# A nanobody against an archaeal peptidase A2 domain protein

The starting design is a nanobody (VHH) that sets all three CDRs against a peptidase A2 domain-containing protein from Methanosarcinales.

Target sequence: MGRLYRAIEVASGDRHAYTVGFIDTGADKSVMSRRLADSMGMELKGRIEMVSASGHLIVGQQAEVGVRTLADDMTADIEIGVTDELFDDEIDENGVEVIIGLDFLEEVNMKIEFR

Starting design: EVQLVESGGGVVQPGGSLRLSCAASGFDIRFYILYWYRQAAGIERELIARINPVGFTKYVDSVKGRFTISRDNSENTMYLQMNSLRAEDTGLYYCAARSFYDGDDSGTKYWGQGTLVTVSS

Predicted complex (target, then binder):
């Protein structure tokens, strides 16, 4: 019953960062904090509307990013949502800056299936 | 062997400053969430500051603006700069580290033994 967290690398161009990703099988689309995207100098584009697992509308932008899980080296390039609305200001023990959704999970699962 | 060793605690007057250090060995702090906790007498250990692998920090409200968590990855060491100290900051300060590496959902958290900070006139 524990929550699912992973050490990940996110990459955009020649820039990269290591962070903690929360795996959320209830999310169709992966998202990252705006603060992380800005710190990496990512080019944000468009307007996207997302619905959180709790049903709230989240408005953000998008960016292209490579995501790699460090332990098992599962890698996919995705178009990630960018918003701060899902990233709580209160101190917690997990330090999450990326929520990994089905877009990433299905992409890496398809790669495994073709091996 | 994984170890975290705190240092820098001591006795200081209200309004004073201290800098705590947490030297890590046996793992690379780049891939860990790093924490400072404190424990006053008769109270449960409280998380007061956290820095995640990307370097983003958060603080409990009672220390915001006064304390700064930081790290030096090349020295494998984390710090807590404590300014404008108050009597209620007195307690035992612990560093801790945690990783979700290798798919461990619960993450193993490693603890130091603590360093005592006393703020008194």
């Amino acid at each position: 019953m524990g929550r699912l967290y992973r050490a990940i690398e996110v990459a955009s161009g020649d820039r990269h960062a290591y962070t903690v990703g929360f795996i959320d099988t209830g999310a169709d689309k992966s998202v990252m904090s705006r603060r992380l995207a800005d710190s990496m100098g990512m080019e944000l584009k468009g307007r996207i509307e997302m619905v959180s697992a709790s049903g709230h509308l989240i408005v953000g932008q998008q960016a292209e990013v490579g995501v790699r899980t460090l332990a098992d080296d599962m890698t996919a390039d995705i178009e990630i949502g960018v918003t701060d609305e899902l990233f709580d200001d209160e101190i917690d023990e997990n330090g999450v800056e990326v929520i990994i959704g089905l877009d990433f999970l299905e992409e890496v699962n398809m790669k495994i299936e073709f091996r | 062997e994984v170890q975290l060793v705190e240092s820098g605690g001591g006795v200081v007057q209200p309004g004073g400053s201290l800098r705590l250090s947490c030297a890590a060995s046996g793992f690379d702090i780049r891939f860990y969430i790093l924490y400072w906790y404190r424990q006053a007498a008769g109270i449960e250990r409280e998380l007061i500051a956290r820095i995640n692998p990307v370097g983003f920090t958060k603080y409990v409200d009672s220390v915001k603006g006064r304390f700064t968590i930081s790290r030096d990855n090349s020295e494998n060491t984390m710090y807590l700069q404590m300014n404008s100290l108050r009597a209620e900051d007195t307690g035992l300060y612990y560093c801790a580290a945690r990783s979700f590496y290798d798919g461990d959902d619960s993450g193993t958290k490693y603890w130091g033994q603590g360093t005592l900070v006393t703020v008194s006139s």

Numbering is sequential along each chain, with no antibody scheme. The binder's Y35, Y37, L47, R50, K58, R98 and K109 gather around an acidic, largely helical stretch of the target, D88 to N94. The tip of CDR2 lies along the target strand Y18 to V20, while CDR3 reaches the target's R3 to R6. All structures and outcomes here are computed from models of the interface, and none is measured. Each design edits the best one so far, which I call the template.

## The CDR2 tip and the acidic helix

V54A shortens a CDR2 valine that rests on target L36 and shares a backbone hydrogen bond with target Y18. The calculation favors it, and it becomes the template. Alanine gives up L36 but keeps the hydrogen bond, so a small side chain may let the two backbones meet more comfortably.

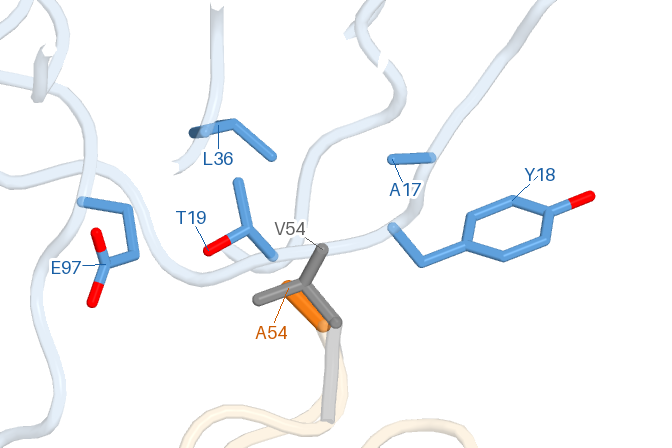
V54A near target Y18 and L36, with the old side chain gray, the new one orange and target residues blue. Each close-up shows one of several predicted models, with close polar atoms joined by dashes; the text follows the consensus of the predictions, so the two can differ.

K109R replaces a CDR3 lysine that forms a salt bridge with target E93. This design is inferior by the score, so lysine stays. Arginine makes the same bridge, and the contacts do not explain the difference.

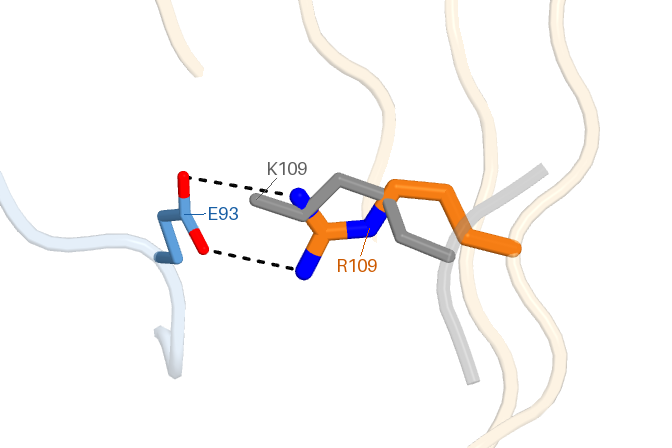
K109R beside target E93.

The next design pairs F31Y with R98L. In the template, F31 lies against target Y18 and L70, and R98 hydrogen bonds to target N94 and the E93 backbone. The pair is far superior by the score, and both edits are carried forward. Y31 keeps the same partners, while L98 only grazes N94. Tyrosine may suit a partly exposed site, or leucine may avoid the cost of burying a charge, but neither edit is tested alone.

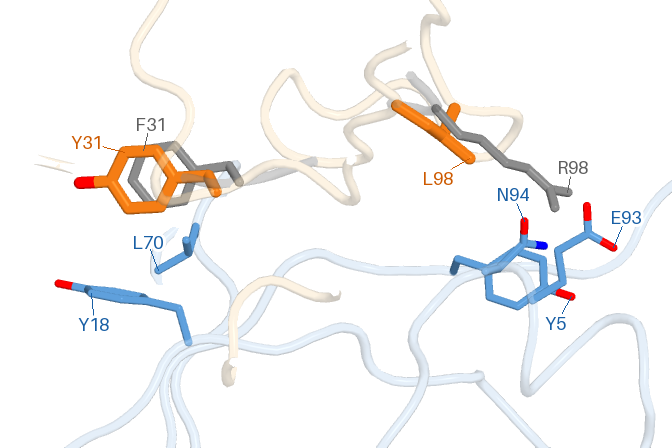
F31Y and R98L with target Y18, L70, E93 and N94.

N52F puts a ring in place of a CDR2 asparagine that hydrogen bonds to target E97 and the G95 backbone. It is predicted to be very harmful. Phenylalanine touches target N94 and G95 but can make neither bond, and the salt bridge from binder R50 to target D92 also goes. The site appears to need a compact polar group.

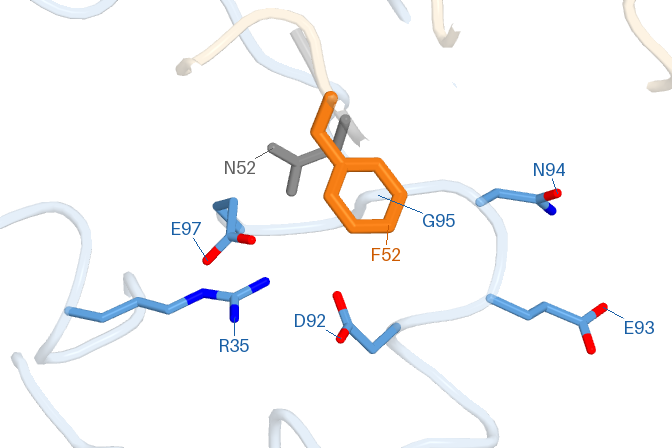
N52F among target N94, G95 and E97.

## CDR1 and CDR2 around the target strand

I33Y and F56H come together. The CDR1 isoleucine contacts target V20 and N94, and the CDR2 phenylalanine covers target R35, L36 and E97. The calculation strongly disfavors the pair, and the binder can no longer be placed reliably. Crowding at 33 and poorer nonpolar packing at 56 are both plausible causes.

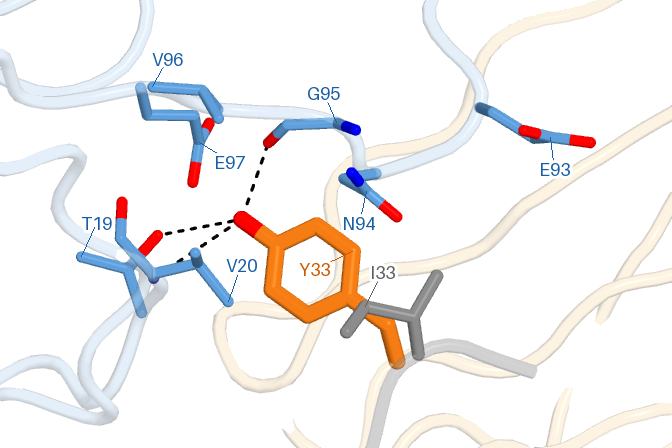
I33Y with target V20, N94 and G95.

A54I enlarges the alanine whose backbone bonds to target Y18. The result is inferior to the template by the score. Isoleucine reaches target L36, but the binder shifts and the backbone bond disappears. Since alanine also outranks valine, a branched side chain probably gets in the way here.

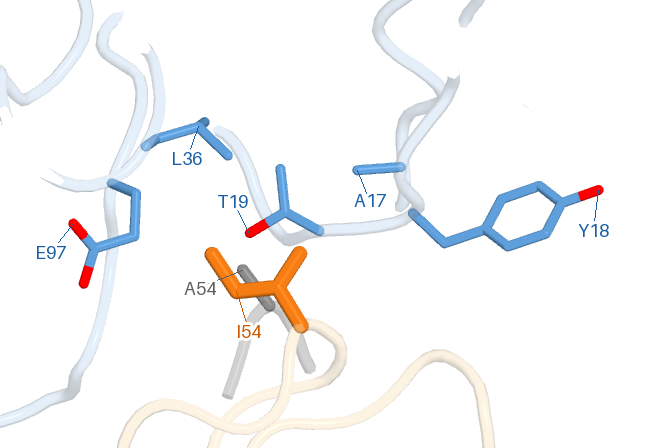
A54I near target Y18 and L36.

Y31W widens the CDR1 ring that sits against target Y18 and L70. The edit is predicted to be very harmful, and the model finds no dependable arrangement of the complex. Phenylalanine and tyrosine both fit, which suggests that the double ring is too large.

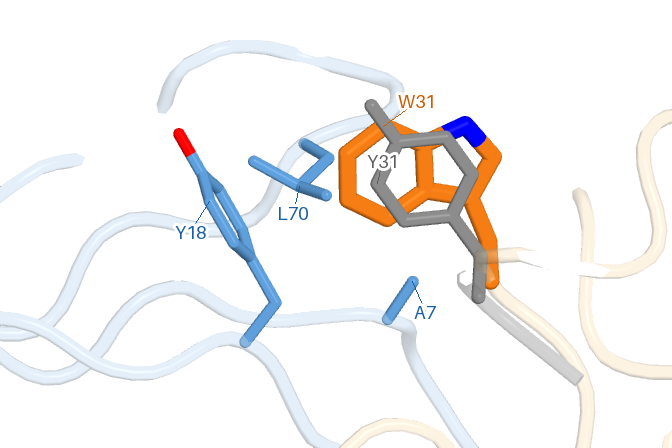
Y31W with target A7, Y18 and L70.

R50D reverses a CDR2 charge. The arginine bridges to target D92 and leans on E93, though it also lies near the target's positive R35. The calculation disfavors the swap. Aspartate now faces the negative D92, so repulsion likely replaces attraction, and new contacts from binder Y35, Y37 and L47 do not make up for it.

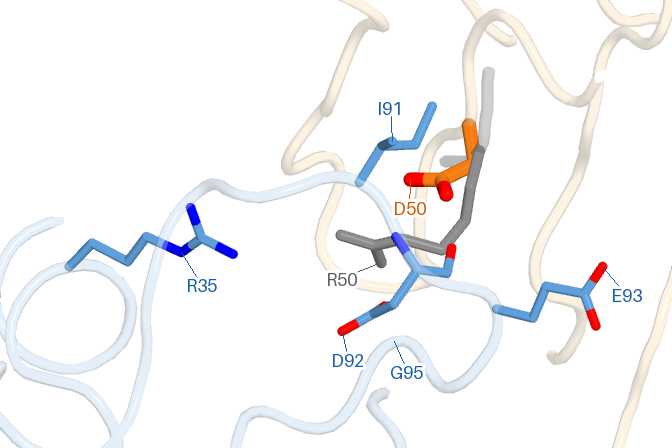
R50D near target R35, D92 and E93.

## CDR3 and the target's N-terminal strand

L98N and D105V edit CDR3 together. L98 only brushes target N94, whereas D105 touches target L4 and forms a salt bridge with R6. By the score, this design is far inferior. N98 has no lasting partner, and V105 lies on target L4 and Y5 without the bridge. The missing charge pair is a reasonable suspect, though the asparagine could also contribute.

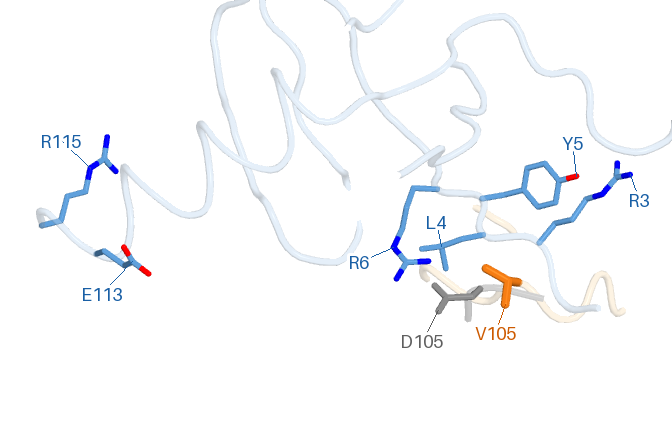
D105V beside target L4, Y5 and R6.

F100L removes a ring that spans target Y5, R6, V20 and N94. It is predicted to be harmful. Leucine contacts target Y5, A7 and V20, but the binder moves, losing links from its Y35 and R50 to the acidic helix. The shorter side chain may fill this site less well.

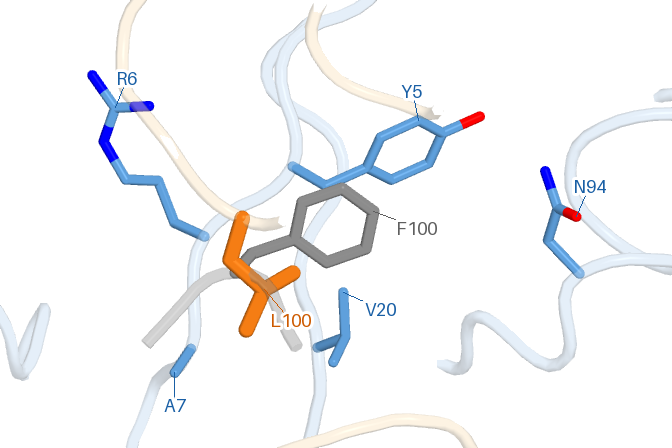
F100L with target Y5, A7, V20 and N94.

F100M offers those same target residues a flexible chain instead of the ring. This edit is predicted to be harmless but brings no gain, so the template keeps phenylalanine. The binder again shifts, with methionine touching target Y5, R6, A7 and V20. Its reach preserves the R6 contact that leucine loses, which may be why it is tolerated.

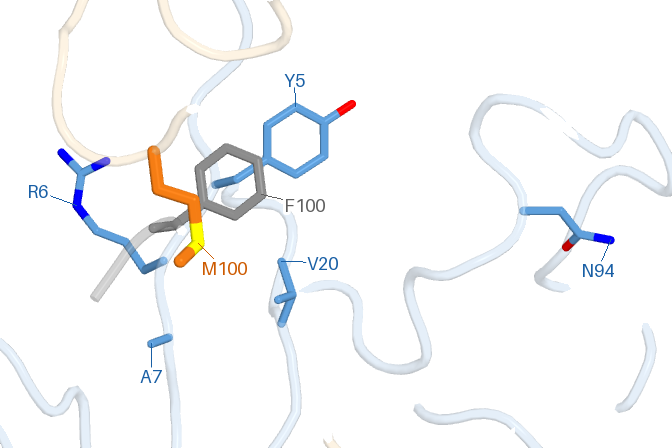
F100M with target Y5, R6, A7 and V20.

## The centre of the interface and its flanks

Y35F and F56L remove, respectively, a hydroxyl bonded to the backbone of target E93 and a ring lying over target R35, L36 and E97. The pair is heavily disfavored by the calculation. No trustworthy placement emerges, so there are no contacts to show which edit matters more.

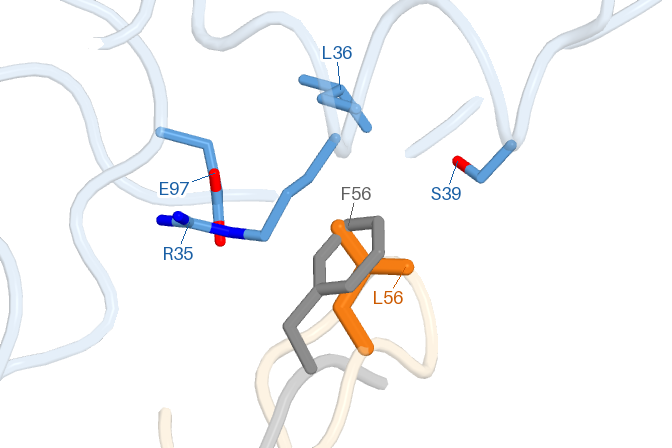
F56L near target R35, L36 and E97.

F100Y adds a hydroxyl to the ring on target Y5, R6, V20 and N94, while D105M replaces the aspartate at target L4 and R6. Together they are far inferior by the score. Tyrosine keeps most of the ring's contacts, but methionine touches only target M1. The salt bridge to R6 is again missing, which hints at its value without clearing the tyrosine.

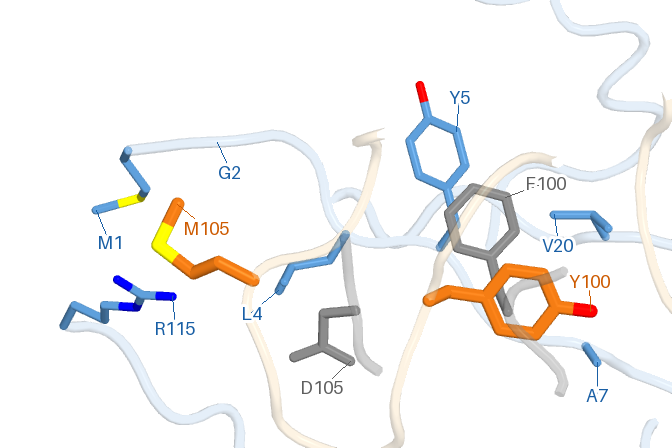
F100Y and D105M with target M1, L4, Y5 and V20.

Y35G strips away the whole binder side chain that bonds to the target's E93 backbone. The calculation strongly disfavors it. Glycine makes no stable contact, and binder R50 comes off E93 too. Beyond the hydrogen bond, the cost may lie in an empty space or a less rigid binder strand.

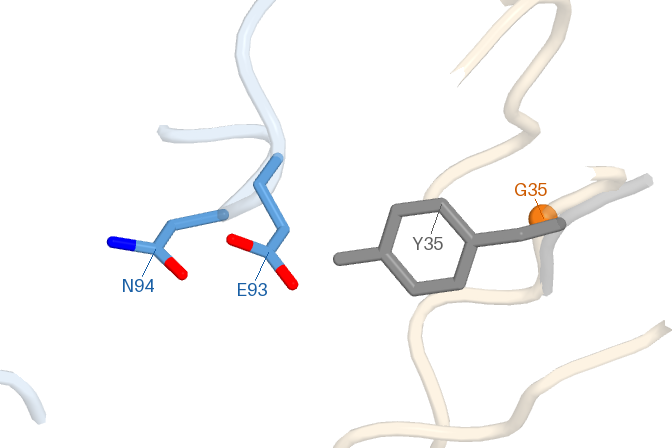
Y35G beside target E93 and N94.

I33V trims one carbon from the residue touching target V20 and N94. It is predicted to be helpful and joins the template. Valine sits against target N94 and G95, and binder D105 gains a backbone hydrogen bond with target Y5. Less bulk here may let CDR3 settle against that strand.

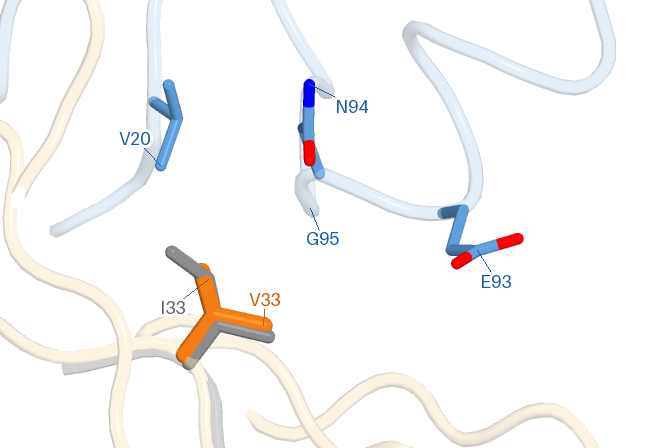
I33V among target V20, N94 and G95.

Y35L and Y101D replace two binder tyrosines, the first bonded to the target's E93 backbone and the second resting on target A7 and L70. The design is level with the template by the score and is not carried forward. L35 has no consistent target contact, D101 only skims target A7 and A71, and binder R50 picks up a bond to the E93 backbone. Set beside glycine, leucine suggests that bulk at 35 matters more than the hydroxyl, although the two edits could be offsetting each other.

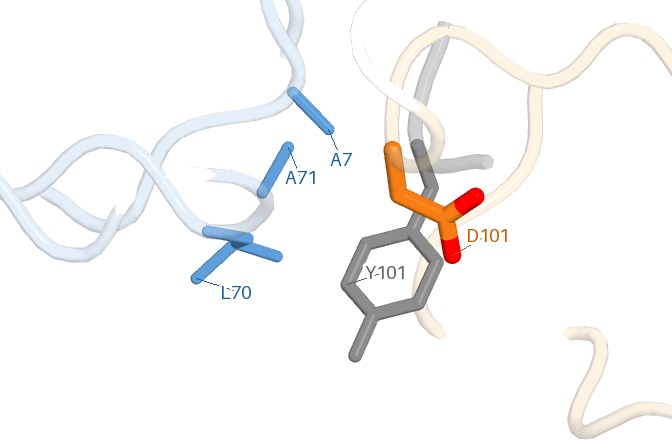
Y101D near target A7, L70 and A71.

## CDR2 charges facing target D92

K58E reverses the charge of a lysine that, in this template, forms a salt bridge with target D92. It is predicted to be very harmful. Glutamate bridges to target R35 and touches I91, but the D92 pairing is gone, as is the backbone bond between binder D105 and target Y5. One new salt bridge probably cannot pay for another negative charge beside so acidic a stretch.

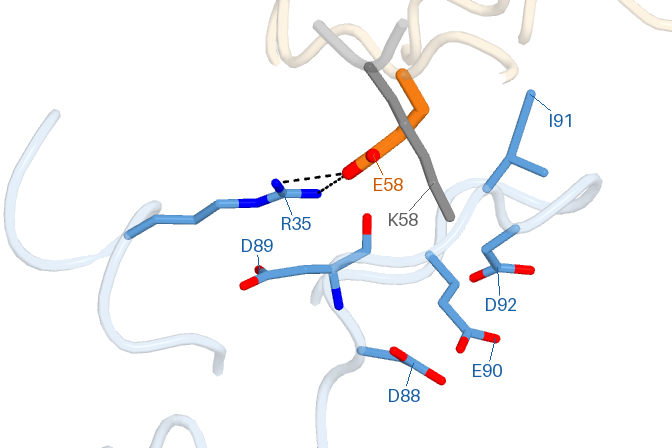
K58E with target R35, I91 and D92.

R50G removes the arginine that now bonds to the backbone of target D92 and lies against E93. The design is far inferior by the score. Glycine holds no steady contact, binder K58 loses its bridge to D92, and binder L47 leaves E93. As aspartate also fares poorly, arginine's reach and charge seem worth its closeness to target R35.

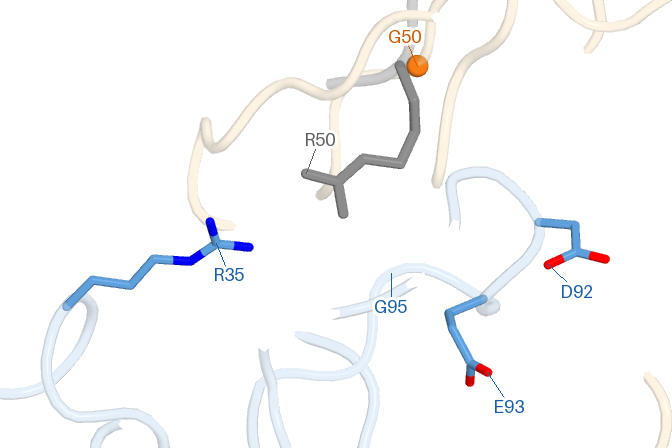
R50G near target R35, D92 and E93.

## What this target wants from a binder

The best design overall carries F31Y, I33V, V54A and R98L. It is far superior to the start by the score, and its interface is predicted with confidence.

Final design: EVQLVESGGGVVQPGGSLRLSCAASGFDIRYYVLYWYRQAAGIERELIARINPAGFTKYVDSVKGRFTISRDNSENTMYLQMNSLRAEDTGLYYCAALSFYDGDDSGTKYWGQGTLVTVSS

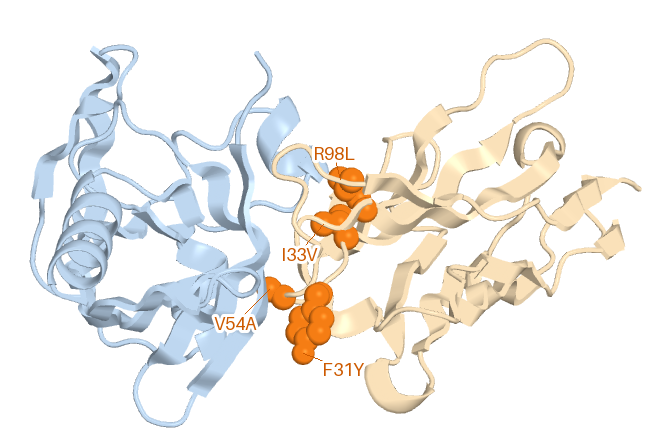
The final complex, with the target pale blue, the binder pale orange and the side chains that differ from the start as orange spheres.

At the acidic helix, the predictions favor long, positive side chains at binder positions 50 and 58, and disfavor acids at either. Charge is not needed everywhere: leucine serves at 98 alongside Y31, and at 109 lysine outranks arginine for no evident reason. Binder position 35 appears to need bulk, and N52 supplies compact hydrogen bonding to target G95 and E97.

Around the target's Y18 strand, the predictions favor small residues, alanine at binder 54 and valine at 33, with a single aromatic ring at 31. Binder F56 is safest kept, although its replacements appear only in pairs. In CDR3, they favor phenylalanine or methionine at 100 and, also on paired evidence, an aspartate at 105 facing target R6. The things to avoid, by these calculations, are extra bulk at binder 31, 52 or 54, glycine at 35 or 50, and negative charge beside target D92.